# Minibinder mutations against a DUF3791 domain-containing protein

The target is a DUF3791 domain-containing protein from Coriobacteriia.

Target sequence: MTERTAREIDFSVFLIHRVAESWRKTPSETFRLLDDANIVSEYIVPFYDVLHTLGEERLVNDITELAKKRGVTL

Starting binder sequence: MKISKLEKYLIRIFLKIVFNPENEDEYISEEDYEKLKKVFVALADGEDVDEIYEKVKDIKIGKKARKKLEKLLKEIKKNQ

A model of the two together, with the target as the first chain:
């Protein structure tokens, strides 16, 4: 649990920063948008085992498309 | 291996505190982030909040990181 939990946290933080860079927003605002759209709780955290094996560009694109579908204005 | 429902909830709380989307968007250093993460991992493993508090009450961290640490301990205490 300890090592996996640390890796999942690091991955989630990394991913949120990359999304923020892509959206040209602050990490805090990006997290708020993702959390309000339930992307953190329904996508980023629960699917760590699959997501951390994917490429960064694909992840950012997929999260961006999911956010748009959930009404996030970018 | 799937993570537990409790673990998912705690990770979301940690991320919410780190990014602080409602109150604060100020950056903390990578060093202070690592200290927060170590405290969180210990709490998620079930270590006693009061014992951890005694260990970390005097650690050297920035003011903003200290505020996040206190919020973390408070939130985890609520769920123990």
């Amino acid at each position: 649990m300890t090592e996996r939990t640390a890796r999942e946290i690091d991955f989630s933080v990394f991913l949120i920063h990359r999304v923020a860079e892509s959206w040209r927003k602050t990490p805090s605002e990006t997290f708020r948008l993702l959390d309000d759209a339930n992307i953190v709780s329904e996508y980023i955290v629960p699917f760590y085992d699959v997501l951390h094996t994917l490429g960064e560009e694909r992840l950012v694109n997929d999260i961006t498309e999911l956010a748009k579908k959930r009404g996030v204005t970018l | 291996m799937k993570i537990s429902k409790l673990e998912k909830y705690l990770i979301r709380i940690f991320l919410k505190i780190v990014f602080n989307p409602e109150n604060e968007d100020e950056y903390i250093s990578e060093e202070d982030y690592e200290k927060l993460k170590k405290v969180f991992v210990a709490l998620a493993d079930g270590e006693d909040v009061d014992e951890i508090y005694e260990k970390v009450k005097d650690i050297k961290i920035g003011k903003k990181a200290r505020k996040k640490l206190e919020k973390l301990l408070k939130e985890i205490k609520k769920n123990q």

All structures and binding effects described here are computed predictions, not measurements.

## 1. F19I

What happens when isoleucine replaces F19 in the binder's first helix?

Result: F19I is computed to be strongly unfavorable, so the starting design remains the incumbent, the best design so far. F19 rests against target V13, I16, H17, P27 and F31. Isoleucine keeps a backbone hydrogen bond to target S28 but no longer reaches V13 or H17, suggesting that a short, branched side chain cannot cover this largely nonpolar patch.

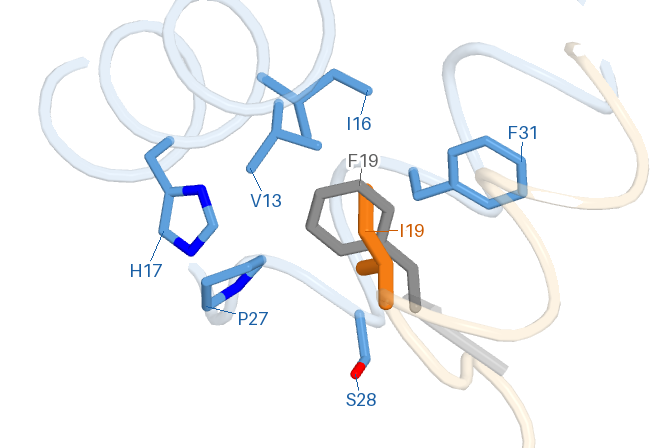
F19I, with the old side chain in gray, the new one in orange and target V13, I16, H17, P27, S28 and F31 in blue. In every panel, a dashed line is a polar contact in that particular model; a bond that most other predictions lack is treated as absent in the text.

## 2. F19A and A44L

How does F19A fare alongside A44L in helix 2?

Result: The pair is predicted to destabilize the complex severely and is dropped. The mutant cannot be placed reliably on the target. Losing the ring is a plausible cause, since A44 only grazes target M1, but the two effects cannot be separated.

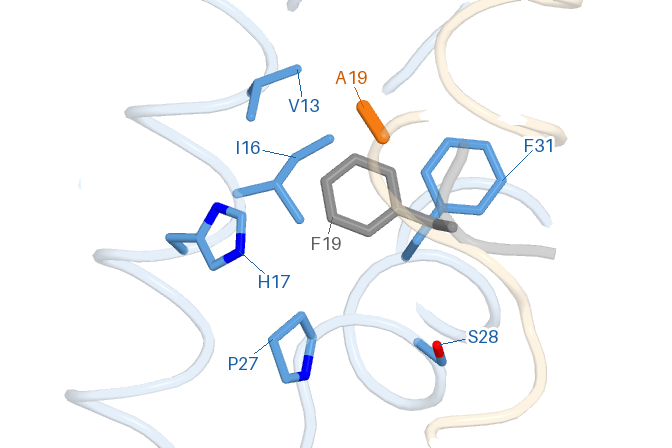
F19A, overlaid on the incumbent's pose, with target V13, I16, H17, P27, S28 and F31.

## 3. I3Y and L15W

What follows from I3Y in the opening loop and L15W in helix 1?

Result: Together they are predicted to be highly damaging, and the incumbent stays. I3 lies at the fringe of the interface, whereas L15 sits against target S12 and F31. Tryptophan may be too bulky there, though no dependable model of the mutant complex is available to check this.

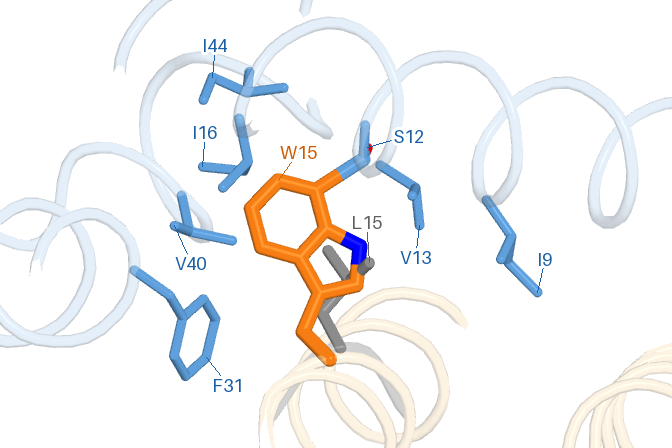
L15W with target I9, S12, V13, I16, F31, V40 and I44.

## 4. I3Y

What does I3Y do alone?

Result: It is predicted to be tolerated, without gain, and is not kept. I3 brushes target R4, E8 and V45, while tyrosine finds no lasting partner. This points to L15W as the likely source of damage in the previous mutant.

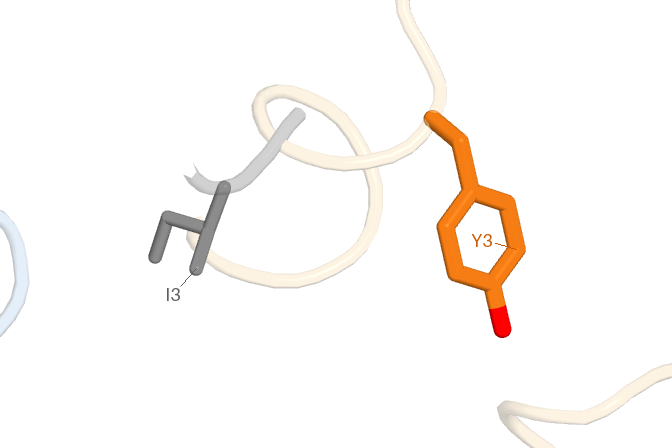
I3Y, with the old binder overlaid on the new pose and no target residue close enough to draw.

## 5. K8L

How does the complex respond to leucine in place of K8 in helix 1?

Result: K8L is predicted to stabilize the complex greatly, and this mutant becomes the incumbent. Lysine lies against target V45 and P46 without a salt bridge; leucine meets S41 and V45. Binder I3, I11 and L15 also gain contacts with target P46, I9 and I16, respectively, although some others lapse. A nonpolar side chain probably suits the surface around V45 better than a charged one.

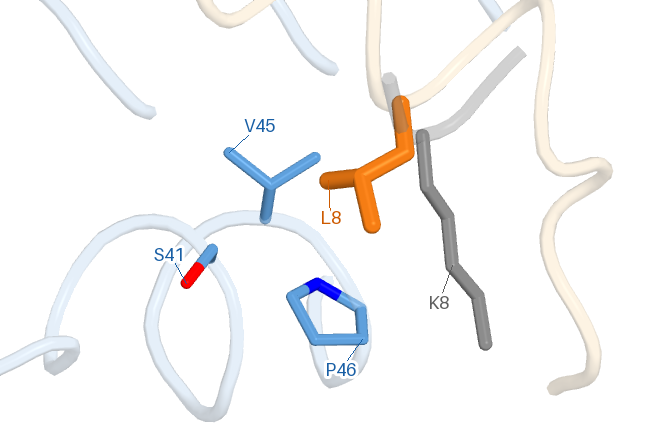
K8L with target S41, V45 and P46.

## 6. I11R and R12Q

What is the effect of I11R and R12Q, neighbors in helix 1?

Result: The combination is computed to be unfavorable and is set aside. R11 forms a salt bridge with target E8, but gives up isoleucine's packing against target T5 and I9 and approaches the target's positive R4. Q12 trades a salt bridge with target D35 for contact with S41. Either mutation could be responsible.

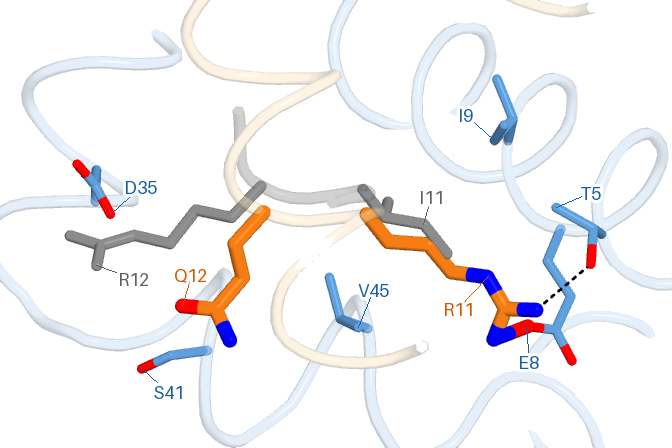
I11R and R12Q with target T5, E8, I9, D35, S41 and V45.

## 7. F19S

What happens with a small, polar serine at binder position 19?

Result: The prediction is strongly unfavorable, leaving the incumbent in place. Serine retains only target F31 from the ring's packing partners, and binder E24 loses its hold on target S28. A backbone hydrogen bond from S19 to S28 apparently cannot replace so much buried surface.

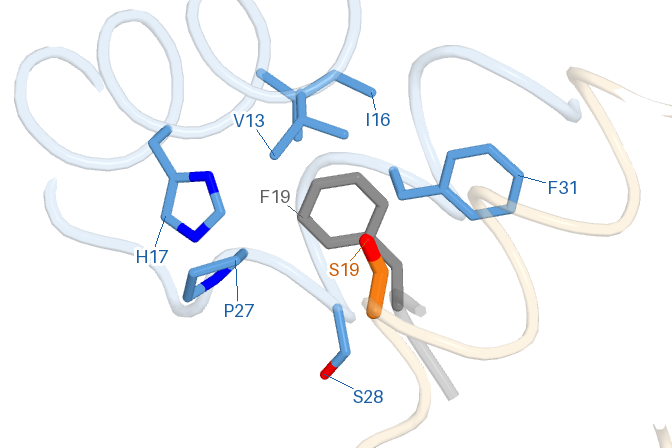
F19S with target V13, I16, H17, P27, S28 and F31.

## 8. K78E

What does the charge reversal K78E in helix 4 do?

Result: It is computed to be neutral and is not retained. Neither side chain engages the target consistently, which probably explains the indifference.

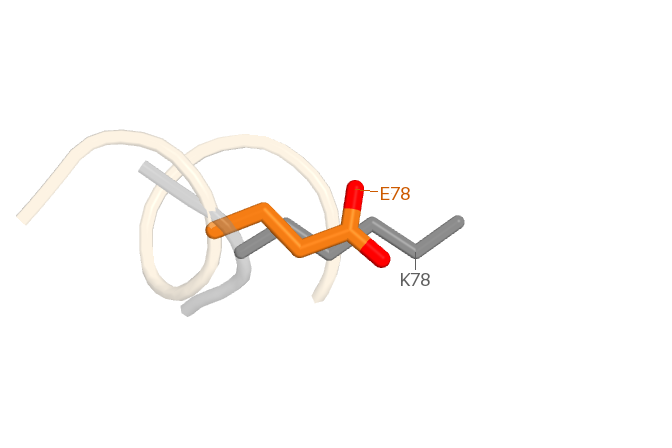
K78E, with no target residue near enough to show.

## 9. F19Y

How does tyrosine fare in place of binder F19?

Result: F19Y is predicted to be tolerated but offers no advantage, so F19 stays. Tyrosine loses target V13, preserves packing with I16, H17, P27 and F31, and adds contact with S28 and a hydrogen bond to H17. The aromatic ring appears to be the important shared feature.

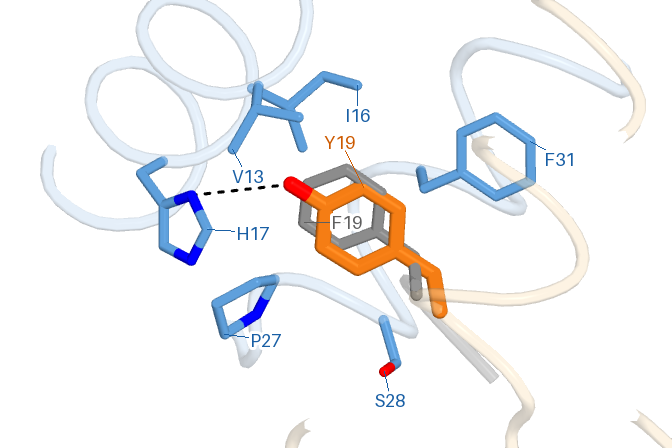
F19Y with target V13, I16, H17, P27, S28 and F31.

## 10. F19V

How does valine fare at the same position?

Result: F19V is predicted to destabilize the complex substantially and is rejected. Valine reaches only target I16 and P27, and binder I11 loses its packing against target T5, E8 and I9. As with isoleucine, hydrophobicity seems insufficient without the ring's size and shape.

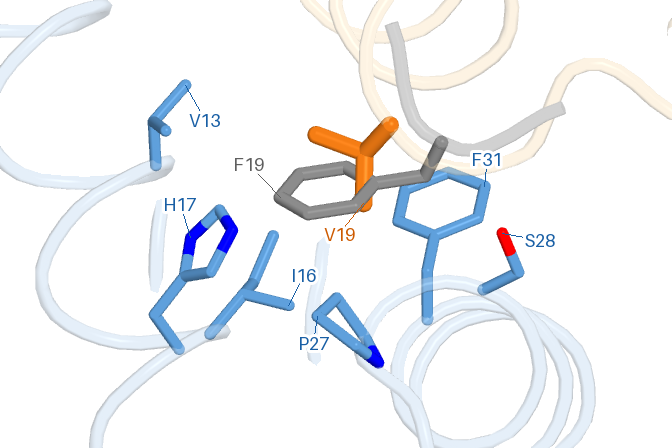
F19V with target V13, I16, H17, P27, S28 and F31.

## 11. F14I

What follows when isoleucine replaces F14 in helix 1?

Result: The mutation is computed to be unfavorable, and the incumbent stands. Both side chains touch target I9, but binder L15 loses contact with target I16 while binder Y33 gains I9. Branching close to the backbone may fit this helix less well; the contacts alone give no clear explanation.

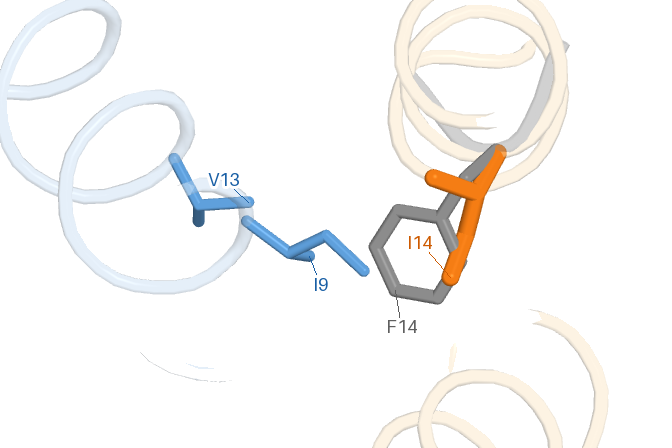
F14I with target I9 and V13.

## 12. E7L and I11Y

What do E7L and I11Y, a turn apart in helix 1, do together?

Result: They are predicted to be damaging and are not carried forward. L7 loses the hydrogen bond and packing that glutamate makes with target T5. Y11 gains a hydrogen bond to target E8 but, like R11 earlier, loses target I9. That shared loss may matter, though neither mutant isolates position 11.

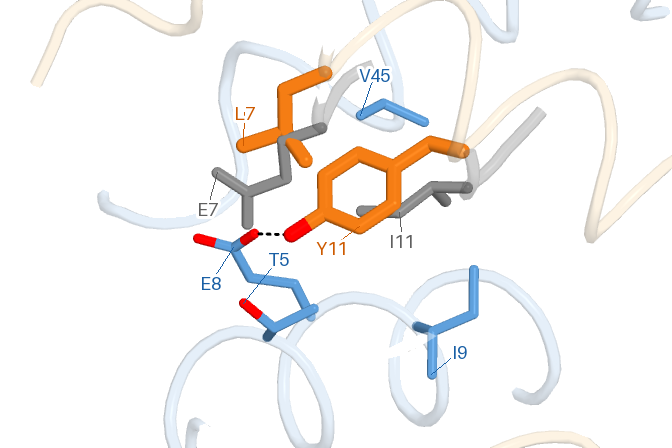
I11Y and E7L with target T5, E8, I9 and V45.

## 13. F14M and E24F

What is the effect of pairing F14M with the loop mutation E24F?

Result: The pair is predicted to be tolerated, without displacing the incumbent. Methionine maintains contact with target I9, while F24 gives up glutamate's hydrogen bonds to target S28, which therefore look dispensable here. Binder L15 again loses target I16, so that loss alone is unlikely to explain the F14I outcome.

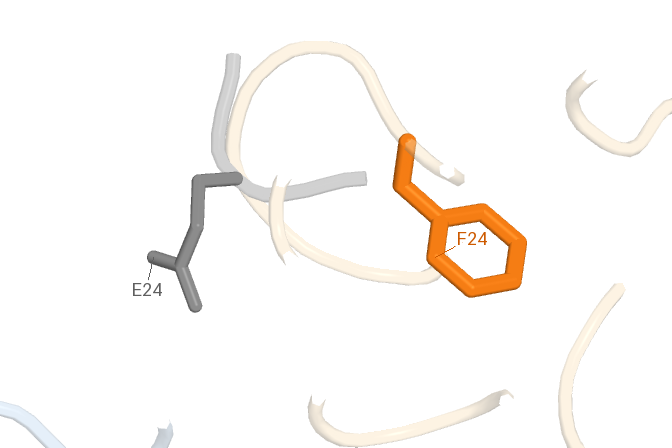
E24F, with the old binder overlaid on the new pose and no target residue within drawing range.

## 14. K37W and D45F

How does the complex respond to K37W and D45F in helix 2?

Result: This mutant is computed to be highly unfavorable and is discarded. W37 still lies against target A6, I9 and D10, with hydrogen bonds to D10 and the A6 backbone, but lysine's salt bridge to D10 is gone. F45 touches target T2, as aspartate does. The missing charge pair is a possible cause, as is added bulk at either site.

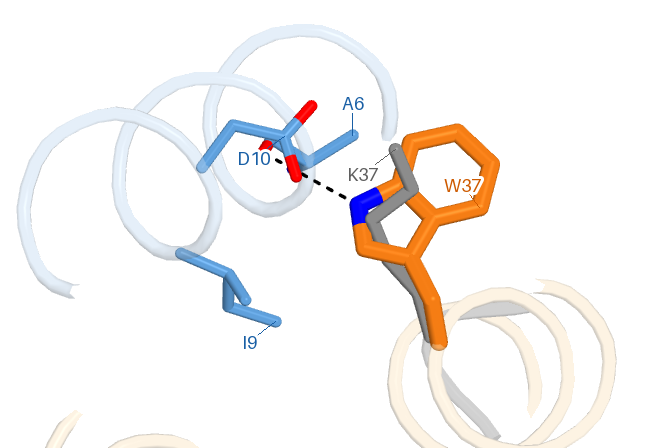
K37W with target A6, I9 and D10.

## 15. F19Q

What happens when glutamine takes the place of binder F19?

Result: F19Q is predicted to be severely damaging, so the incumbent remains. The mutant's position on the target is too uncertain to assign contacts. A flexible, polar amide is presumably a poor substitute for a ring against target I16, P27 and F31.

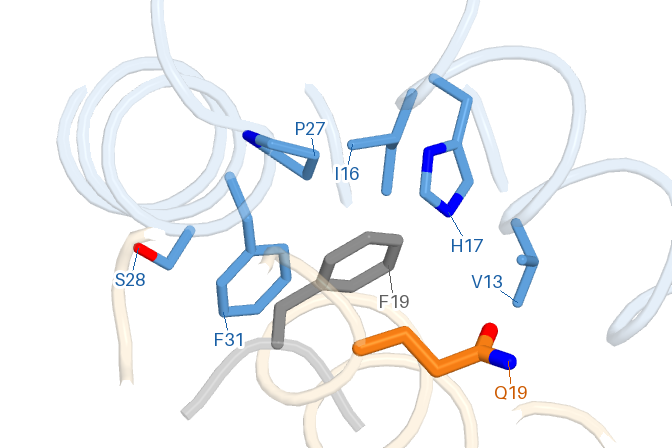
F19Q, overlaid on the incumbent's pose, with target V13, I16, H17, P27, S28 and F31.

## 16. E7R and K37E

What follows from reversing charges with E7R in helix 1 and K37E in helix 2?

Result: The reversals are predicted to destabilize the complex and are dropped. The binder sits differently, and neither new side chain holds on to the target. The hydrogen bond to target T5 and the salt bridge to target D10 both disappear. Repulsion between E37 and D10 could contribute, but neither mutation is tested alone.

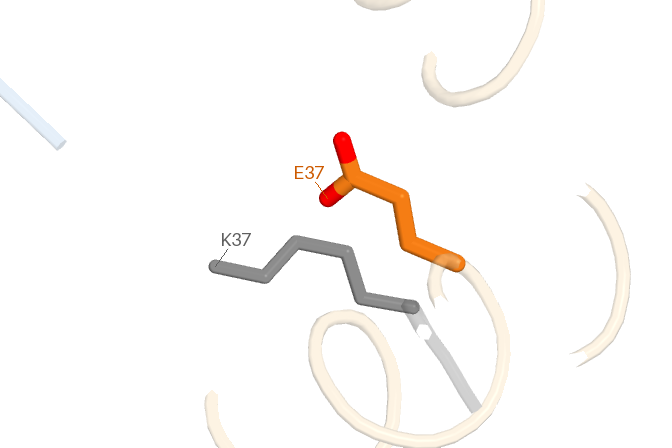
K37E, with the old binder overlaid on the new pose and no target residue close enough to show.

## 17. Y33I

What does replacing Y33 in helix 2 with isoleucine do?

Result: Y33I is computed to be roughly neutral and is not adopted. Tyrosine's hydrogen bond to target D10 and packing against V13 vanish without replacement. They seem to contribute little, perhaps because binder K37 still pairs with D10.

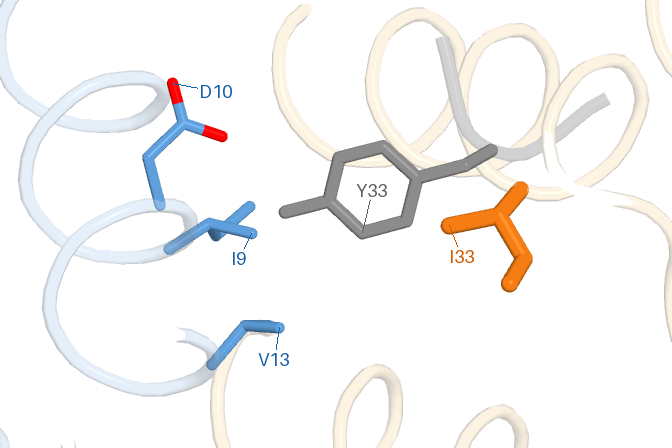
Y33I with target I9, D10 and V13.

## 18. A44K

How does lysine fare in place of A44 in helix 2?

Result: A44K is predicted to be advantageous and joins K8L in the incumbent. Alanine grazes target T5, and lysine only skims M1 and T5. Such light contacts do not explain the gain.

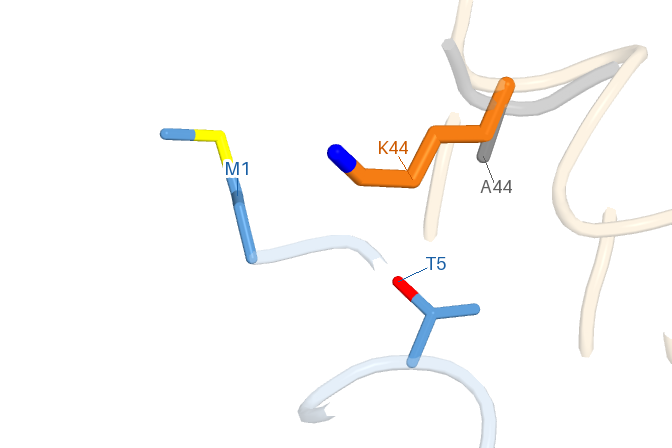
A44K with target M1 and T5.

## 19. N20H and A65G

What is the effect of N20H, in the loop after helix 1, with A65G in helix 4?

Result: The pair is computed to be favorable, and both enter the incumbent. Position 20 only brushes target S28 before and after, while position 65 has no persistent target contact. The contacts reveal no cause, and neither mutation can take individual credit.

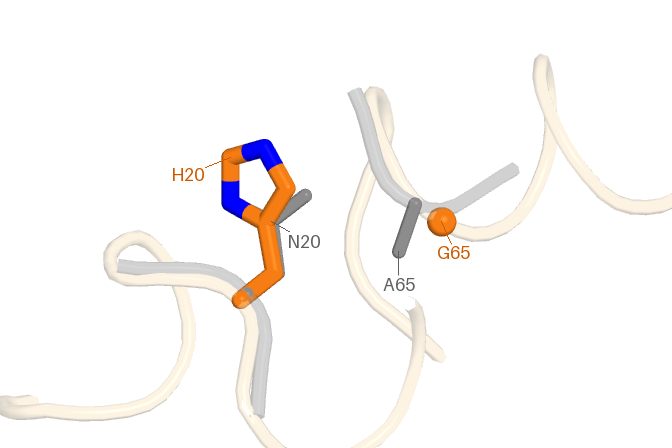
N20H and A65G, with no target residue near enough to draw.

## What this target wants from a binder

The best design overall carries K8L, N20H, A44K and A65G. It is predicted to bind far better than the start, through a confidently modelled interface.

Final binder sequence: MKISKLELYLIRIFLKIVFHPENEDEYISEEDYEKLKKVFVALKDGEDVDEIYEKVKDIKIGKKGRKKLEKLLKEIKKNQ

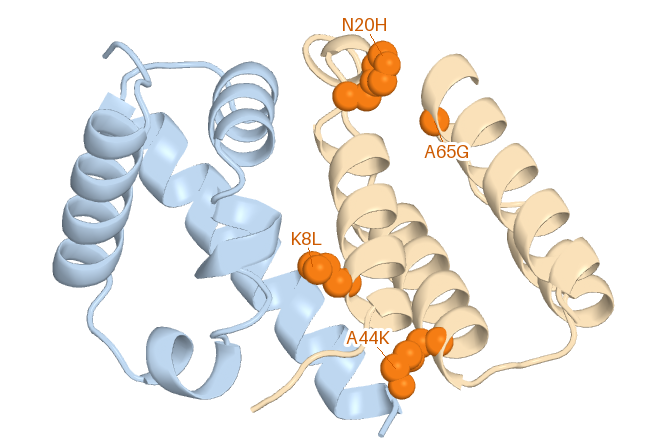
The final complex, with the target pale blue, the binder pale orange and side chains that differ from the start as orange spheres.

The predictions favor a nonpolar face on binder helix 1. The clearest preferences are leucine over lysine at position 8, beside target V45, and phenylalanine or tyrosine at position 19, against target I16, H17, P27 and F31. At position 14, beside target I9, phenylalanine is preferred to isoleucine, and methionine appears acceptable.

Paired mutations suggest, less firmly, keeping the binder's aliphatic I11 and L15 and its polar links: E7 to target T5, R12 to target D35 and K37 to target D10. Outside this core, the predictions favor binder K44 and the H20/G65 pair for unclear reasons, while positions 3, 24, 33 and 78 tolerate the substitutions tried.

Above all, the predictions argue against a non-aromatic residue at position 19. They also caution against tryptophan at 15, arginine or tyrosine at 11, and giving up the positive charges that face the target's aspartates.